# Reading a minibinder's interface with a DUF2889 protein

The target is a bacterial DUF2889 domain-containing protein, possibly just one domain of it: MISFNRSQIIGAEFIDDNTIRFNGSQTDHIYNMEINMDVRISDGEIVKIEGDMKRYTNFVCPQAVPVLQTAVGMSLRTKDWDKAIMKEIGRKGCEHFAEIVIECGRCFEQALRSRDLYLALCTDPGLDQEAFLENWQSA

The starting design is a 66-residue minibinder: MRRVFELPGGIRVEIESSEERARVEIREKGAPPYFMTSERPRYYIPIFINGRLVFFVQKKRVFFFQ

Here is the predicted structure of the unmutated complex.
């Protein structure tokens, strides 16, 4: 079996009622990058971000870490937020970091939906989970 | 509570969870291990692997999604 290529693991934690903290990791056979990012749930604003290049190939790579701070103030709820992240973080800094941030953003709505489903099940254990998920709307 | 299990693709997951903290460790051959620790978790901790929600941890329990 050939195991490759890129693995992305995103963990999320609800640190208070209006803040989700993501820990994202992306690993391939050459690079290992990690992002920690706090997002305000009410408007999707990135309020804090940190990056760590645990494995990389050249001396210029670490110079991309400060570029991450450009993401602070950007919102994961705006139109084309992922393109904006790739432009500001990826193309001006590190595409690996941008890929992780984008994946965290994709997980953002899924995490909220899963939380809402969990809370709904606490009130009505017999609810139709599939219907709930299909009709779910982000606040 | 402590749980260890395997996911498709040779992914090994270890979870330690209590009222005081939750710790998740995910190991895949050829990759550095992934660690996440949460102090006094409020709700649950969803874990996404390659874009898919795989499981979440709430206090002393583990829940799995397909």
């Amino acid at each position: 079996m050939i195991s490759f290529n890129r693995s992305q693991i995103i963990g999320a934690e609800f640190i208070d009622d209006n803040t989700i903290r993501f820990n994202g990791s992306q690993t391939d056979h050459i690079y290992n990058m990690e992002i920690n990012m706090d997002v305000r749930i009410s408007d999707g604003e990135i309020v804090k971000i940190e990056g760590d290049m645990k494995r990389y190939t050249n001396f210029v790579c670490p110079q991309a870490v400060p570029v991450l701070q450009t993401a602070v103030g950007m919102s994961l709820r705006t139109k084309d937020w992922d393109k904006a992240i790739m432009k500001e973080i990826g193309r001006k800094g590190c595409e690996h970091f941008a890929e992780i941030v984008i994946e965290c953003g994709r997980c953002f709505e899924q995490a909220l939906r899963s939380r809402d489903l969990y809370l709904a099940l606490c009130t009505d254990p017999g609810l139709d989970q599939e219907a709930f998920l299909e009709n779910w709307q982000s606040a | 509570m402590r749980r260890v299990f395997e996911l498709p693709g040779g992914i090994r997951v270890e979870i330690e969870s209590s009222e005081e903290r939750a710790r998740v460790e995910i190991r895949e051959k050829g990759a550095p291990p992934y660690f996440m620790t949460s102090e006094r978790p409020r709700y649950y901790i969803p874990i996404f692997i390659n874009g898919r929600l795989v499981f979440f941890v709430q206090k002393k329990r583990v829940f799995f999604f397909q």

The site has a strand side and a helical side. Binder Pro46, Phe48 and Asn50 pair backbone to backbone with target Ala12, Ile10 and Gln8. Binder Tyr34 and Met36 lie across the target's strands, while other side chains face the helical stretch from target Glu103 to Tyr118.

Every structure and binding effect here is a computational prediction, not a measurement. Each mutant is made from, and compared with, the best binder so far, called the working design.

## 1. Tyr34Glu and Met36Tyr

How does the Tyr34Glu, Met36Tyr mutant compare with the starting design in affinity?

Result: It is predicted to fall far short. Tyr34 normally packs against target Ile9, Asn23 and Ser25, and Met36 covers target Gly11 to Glu13. The mutant cannot be placed reliably, so neither mutation can be singled out.

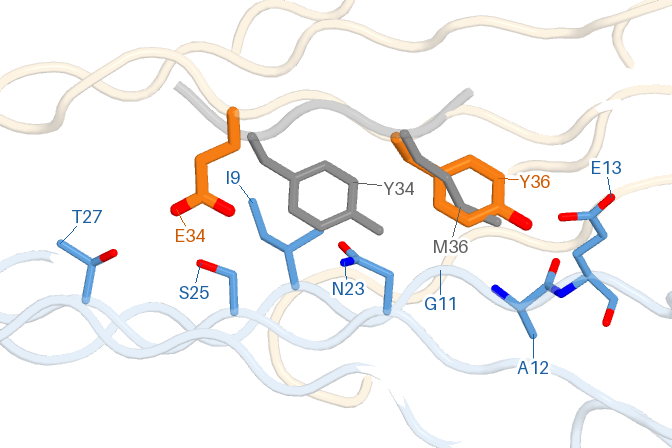
Tyr34Glu and Met36Tyr overlaid on the earlier pose near target Ile9, Glu13 and Asn23, with old side chains gray, new ones orange and target residues blue. The close-ups each come from a single predicted structure, whose polar contacts are dashed; the text counts only contacts that most of the models share.

## 2. Tyr44Pro

True or false: Tyr44Pro costs the binder some binding.

Result: False; it gains predicted binding. This loop position trades contacts with target Phe14, Ser114 and Arg115 for packing against target Tyr118. Proline restricts the backbone, which may hold the loop in a suitable shape. Pro44 joins the working design.

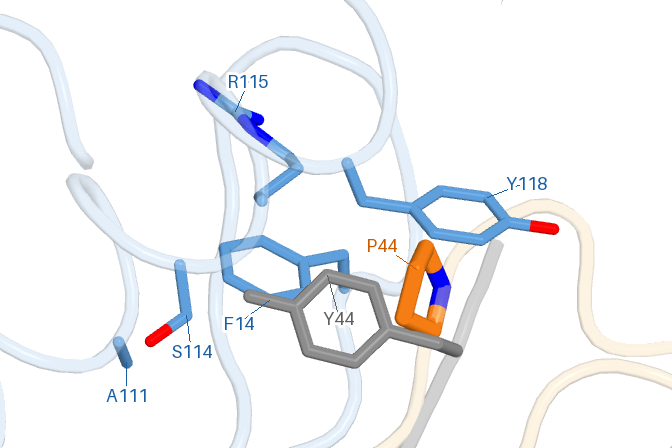
Tyr44Pro beside target Phe14, Ser114, Arg115 and Tyr118.

## 3. Gln58Asp

Is binding preserved in the Gln58Asp mutant?

Result: Preserved and improved, in the prediction. In the working design, Gln58 on strand 6 simply rests against target Tyr118. Aspartate keeps that contact and adds a hydrogen bond to it, a plausible source of the gain, although the whole binder also shifts. Asp58 is carried forward.

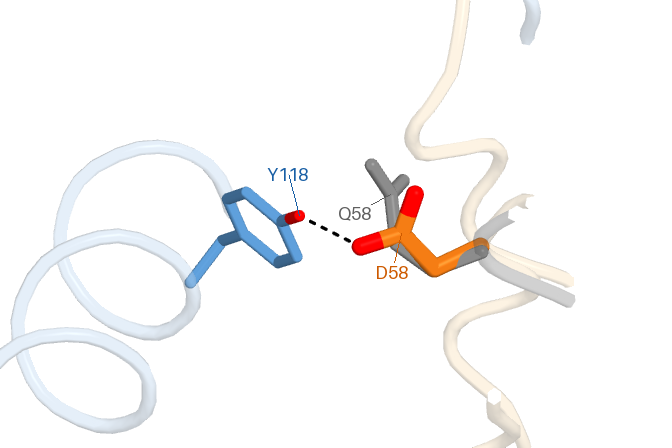
Gln58Asp next to target Tyr118.

## 4. Phe48Leu and Leu53Asp

Were the binder to carry Phe48Leu and Leu53Asp, how would it fare?

Result: Far worse than the working design, by prediction. On strand 5, Leu48 keeps the backbone pairing and touches target Cys107, but loses target Gln110 and Ala111. On strand 6, Asp53 gives up light contact with target Ser114, Leu117 and Leu133. The pose moves, and either loss could matter.

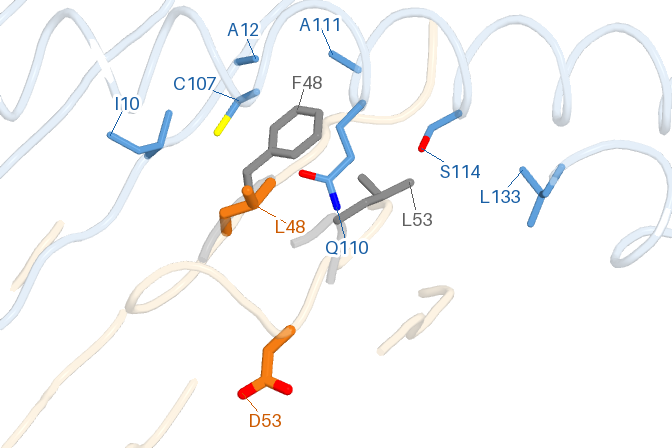
Phe48Leu and Leu53Asp among target Cys107, Gln110, Ala111 and Leu133.

## 5. Ile49Gln and Phe56His

Where does the Ile49Gln, Phe56His mutant land relative to the working design?

Result: Below it in predicted binding. Gln49 on strand 5 keeps target Ile9 but loses target Phe4. His56 on strand 6 hydrogen-bonds to target Ser114, replacing packing against target Ser114, Leu117, Tyr118 and Leu121. Both mutations shed hydrophobic contact, which may explain the drop.

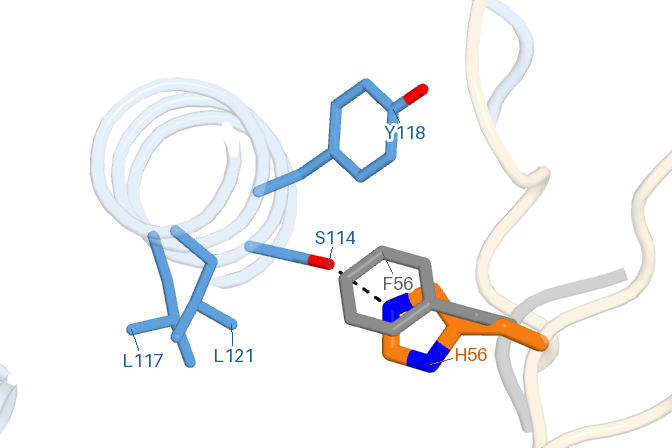
Phe56His facing target Ser114, Leu117, Tyr118 and Leu121.

## 6. Phe48Met

How should Phe48Met rank against the working design?

Result: About level in computed binding, so Phe48 stays. Methionine preserves the backbone pairing and contact with target Cys107, and in a shifted pose exchanges target Gln110 and Ala111 for Ile10. A long, flexible hydrophobic chain can apparently stand in for the ring.

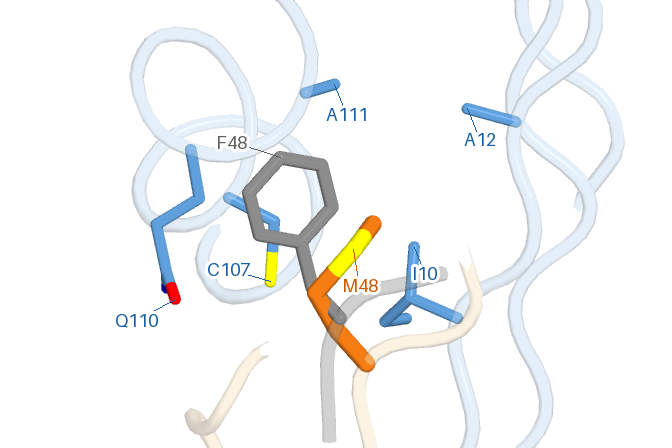
Phe48Met with target Ile10, Cys107, Gln110 and Ala111.

## 7. Asp58Ile and Phe63Thr

How does affinity with Asp58Ile and Phe63Thr compare with that of the working design?

Result: The mutant is predicted to outperform it. Ile58 packs against target Tyr118 without the hydrogen bond, Thr63 on strand 7 lets go of target Tyr118 and Leu121, and the binder repositions. These contacts do not explain the gain, and neither mutation can take sole credit. Both enter the working design.

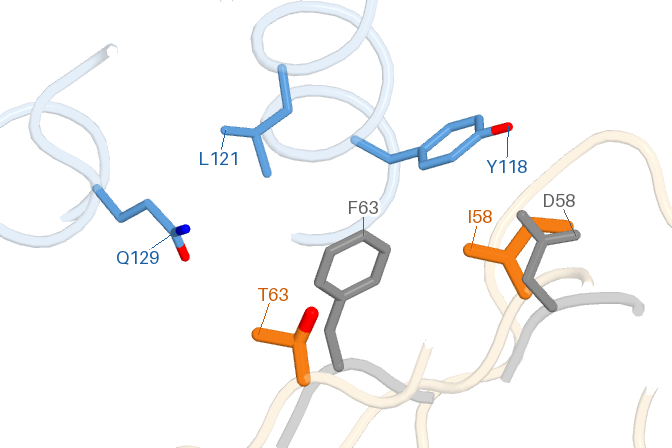
Asp58Ile and Phe63Thr near target Tyr118, Leu121 and Gln129.

## 8. Pro44Phe and Phe56Leu

True or false: Pro44Phe with Phe56Leu weakens binding.

Result: True, and the predicted loss is large. Beforehand, Pro44 touches target Arg115 and Tyr118, and Phe56 touches target Ser114 and Leu117. No dependable pose emerges afterward, so lost loop rigidity is only one possible cause.

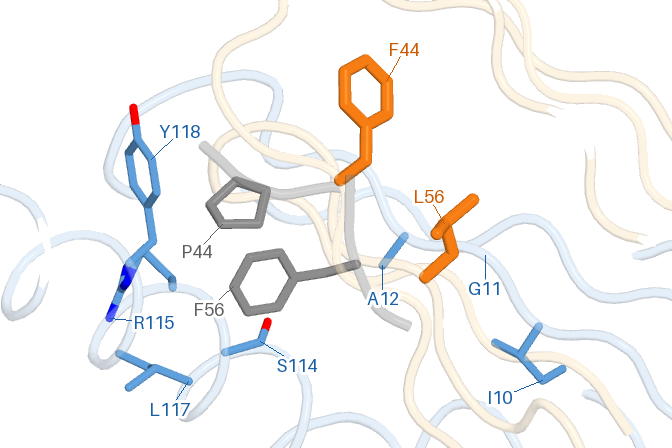
Pro44Phe and Phe56Leu overlaid on the earlier pose near target Ser114, Arg115, Leu117 and Tyr118.

## 9. Tyr34Trp

Does binding survive Tyr34Trp?

Result: Yes, modelled binding is essentially preserved. On strand 4, tryptophan still packs against target Ile9 and Asn23 and hydrogen-bonds to the latter, though tyrosine's bonds to the target backbone disappear. Another aromatic hydrogen-bond donor seems sufficient. The working design keeps Tyr34.

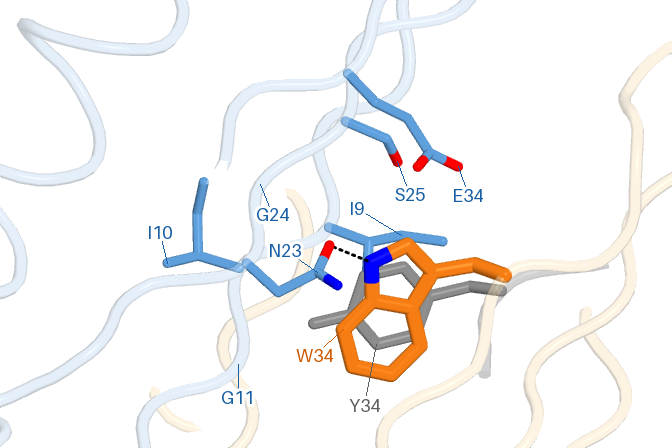
Tyr34Trp over target Ile9, Gly11, Asn23 and Ser25.

## 10. Tyr43Ile

How would a binder carrying Tyr43Ile fare?

Result: It is expected to bind far worse. In this loop, isoleucine still reaches target Phe14, Arg115 and Leu119, and adds Tyr118, but cannot make tyrosine's hydrogen bond to target Asp17. Binder Pro44 also loses target Arg115, and binder Ile58 loses target Tyr118. Hydrophobic contact alone appears insufficient here.

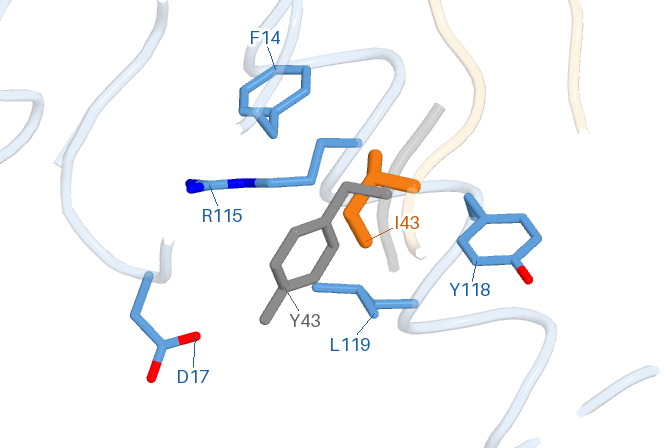
Tyr43Ile among target Phe14, Asp17, Arg115 and Leu119.

## 11. Pro44Ile

Where does Pro44Ile land relative to the working design?

Result: Far below it in predicted binding. Proline sits against target Arg115 and Tyr118, whereas the mutant has no trustworthy placement. Since isoleucine is also nonpolar, proline's advantage may lie in its compact shape and constrained backbone.

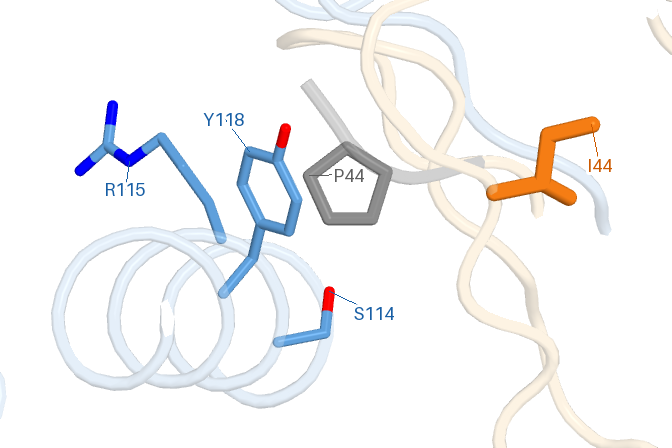
Pro44Ile overlaid on the earlier pose beside target Ser114, Arg115 and Tyr118.

## 12. Tyr34Leu and Ile45Phe

How should the Tyr34Leu, Ile45Phe mutant be ranked?

Result: Below the working design in computed binding. Leu34 retains target Ile9 and Ser25 but loses the hydrogen bonds to target Gly11 and Asn23. On strand 5, where Ile45 only grazes target Ala12, Phe45 covers target Gly11 to Glu13. Binder Met36 meanwhile loses target Ala12 and Glu13, so the new ring may merely displace existing packing.

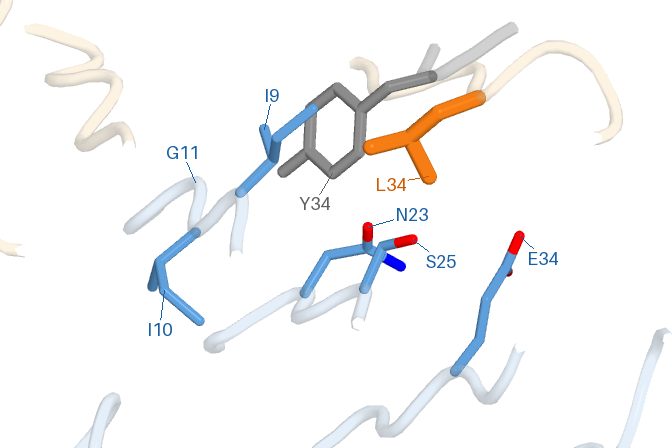
Tyr34Leu over target Ile9, Gly11, Asn23 and Ser25.

## 13. Ala31Asn and Gly51Met

How does the Ala31Asn, Gly51Met mutant compare in affinity?

Result: Its predicted affinity falls far short of the working design's. Both positions are in loops: Ala31 touches target Thr27, and the Gly51 backbone hydrogen-bonds to target Glu103. Glycine may allow a turn that methionine resists, but without a reliable mutant pose this remains conjecture.

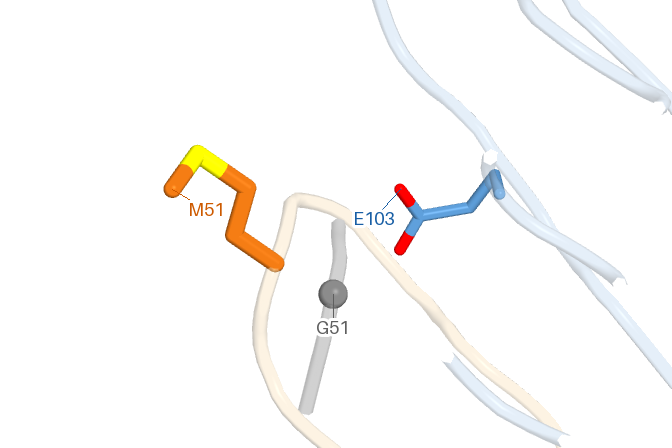
Gly51Met overlaid on the earlier pose beside target Glu103.

## 14. Phe56Ile

True or false: Phe56Ile sacrifices some binding.

Result: False; predicted binding is retained at about the same level. Phenylalanine lies against target Ser114 and Leu117, while isoleucine only brushes that serine. The ring's packing therefore seems dispensable in this design, though Phe56 stays.

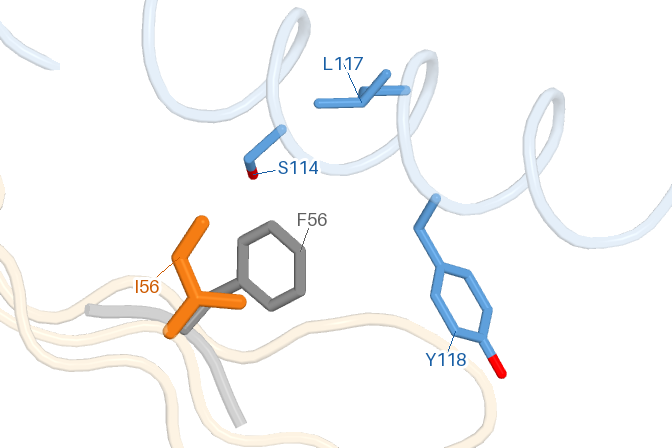
Phe56Ile facing target Ser114, Leu117 and Tyr118.

## 15. Met36Phe and Tyr43Asn

Is binding preserved with Met36Phe and Tyr43Asn?

Result: No, it is predicted to drop sharply. Phe36 on strand 4 keeps methionine's contacts and adds target Asn23. Asn43 abandons target Phe14, Asp17, Arg115 and Leu119 for Tyr118. Position 43 is the likelier culprit given mutant 10, although this pair cannot separate the effects.

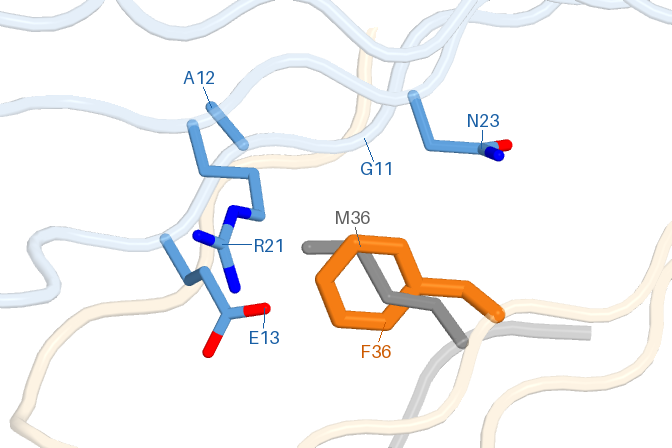
Met36Phe over target Gly11, Ala12, Glu13 and Asn23.

## 16. Arg42Phe and Lys59Arg

Were the binder to carry Arg42Phe and Lys59Arg in its loops, how would it do?

Result: Worse than the working design, the prediction says. Phe42 forfeits the salt bridge to target Asp17 and only skims target Tyr118. Position 59 barely reaches that tyrosine with either side chain, which points to the lost charge pair as the probable cause.

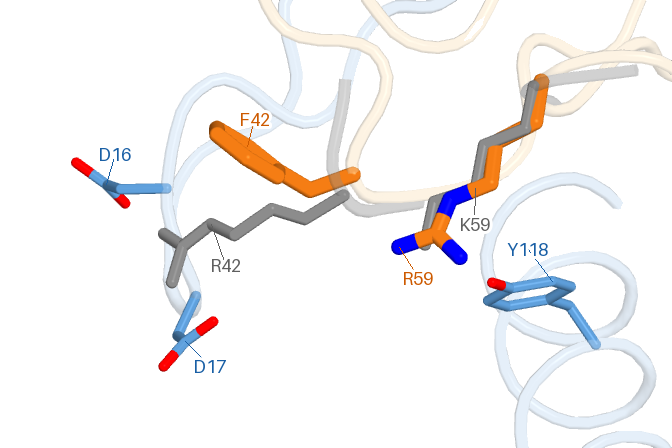
Arg42Phe and Lys59Arg with target Asp16, Asp17 and Tyr118.

## 17. Ser38Tyr

Where does Ser38Tyr stand against the working design?

Result: Far below it in modelled binding. Ser38 on strand 4 hydrogen-bonds to target Glu13; tyrosine still touches that residue but bonds to target Asn23 instead. The binder shifts, and its Tyr34 loses hydrogen bonds to the backbone of target Gly11 and Asn23. The bulkier side chain seems to disrupt the fit nearby.

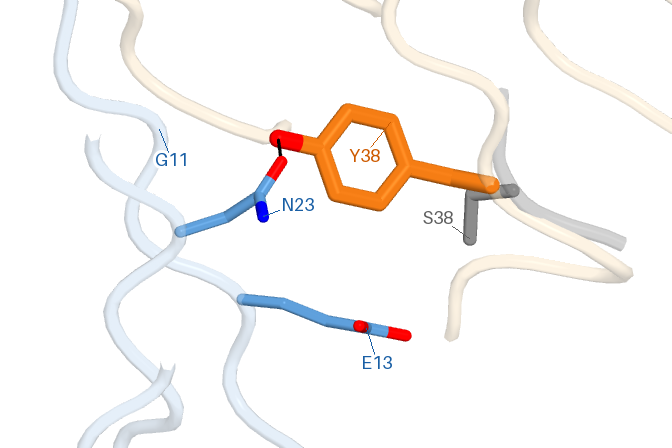
Ser38Tyr near target Gly11, Glu13 and Asn23, with the old binder laid onto the new pose.

## 18. Phe48Ile

How should Phe48Ile rank in binding?

Result: Far below the working design, as computed. The backbone pairing holds, but packing against target Ile10, Cys107, Gln110 and Ala111 shrinks to the cysteine alone. Like leucine, isoleucine is branched and may lack the reach of phenylalanine or methionine.

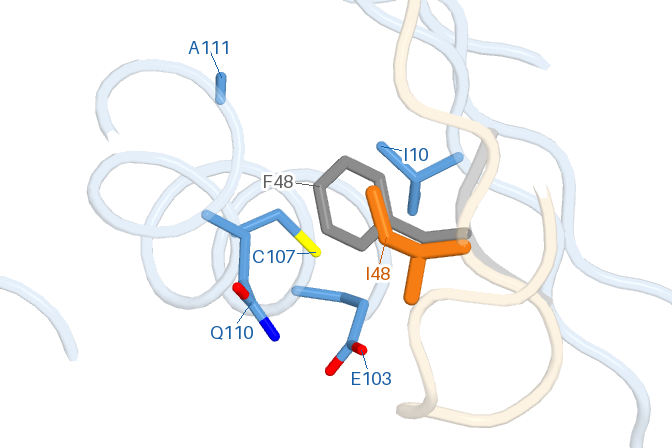
Phe48Ile with target Ile10, Cys107, Gln110 and Ala111.

## 19. Ala31Asn and Tyr43Ile

How does the Ala31Asn, Tyr43Ile mutant compare with the working design?

Result: It falls far short in predicted affinity. Asn31 touches target Thr27 as alanine does. Ile43 again lacks the hydrogen bond to target Asp17, and binder Pro44 and Ile58 lose the same packing as in mutant 10. Tyr43Ile alone could account for the outcome.

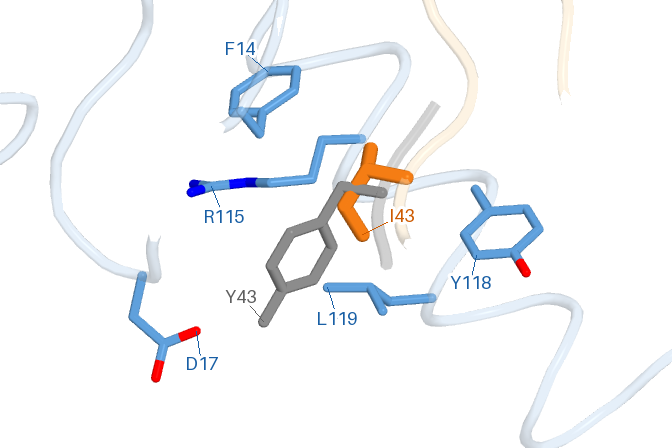
Tyr43Ile beside target Phe14, Asp17, Arg115 and Tyr118.

## What this target wants

The best design overall is mutant 7, which carries Tyr44Pro, Gln58Ile and Phe63Thr and is predicted to bind far better than the start.

Its sequence is: MRRVFELPGGIRVEIESSEERARVEIREKGAPPYFMTSERPRYPIPIFINGRLVFFVIKKRVTFFQ

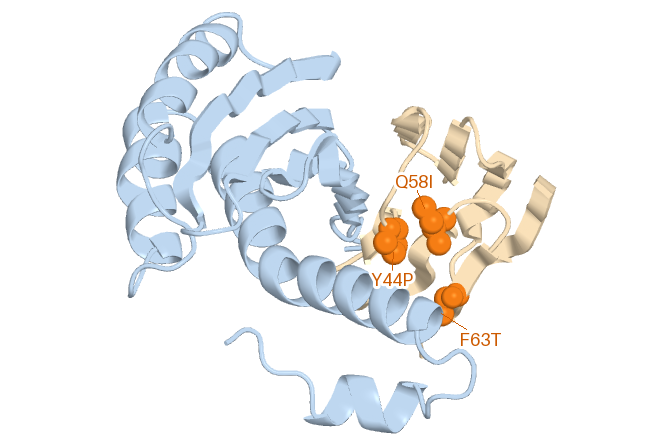
The final complex, with the target pale blue, the binder pale orange and the side chains that differ from the start as orange spheres.

The predictions favor a binder that pairs its backbone with target Gln8, Ile10 and Ala12 and sets a long hydrophobic side chain, phenylalanine or methionine, at position 48 against target Ile10 and Cys107. Across the target's strands, they favor tyrosine or tryptophan at binder position 34 and a small serine at 38, bonded to target Glu13.

In the binder's loop, the preferred set is Arg42 and Tyr43, both engaging target Asp17, followed by Pro44. Facing target Tyr118, aspartate at position 58 beats glutamine, and isoleucine does better still when accompanied by Thr63. Binder position 56 accepts isoleucine as well as phenylalanine.

The predictions argue against isoleucine at binder positions 43, 44 and 48, and against a bulky ring at 38. Less certainly, because the evidence comes from paired mutations, they also discourage removing the binder's aromatic ring at 34, positive charge at 42 or glycine at 51, and making its hydrophobic positions 49, 53 and 56 polar.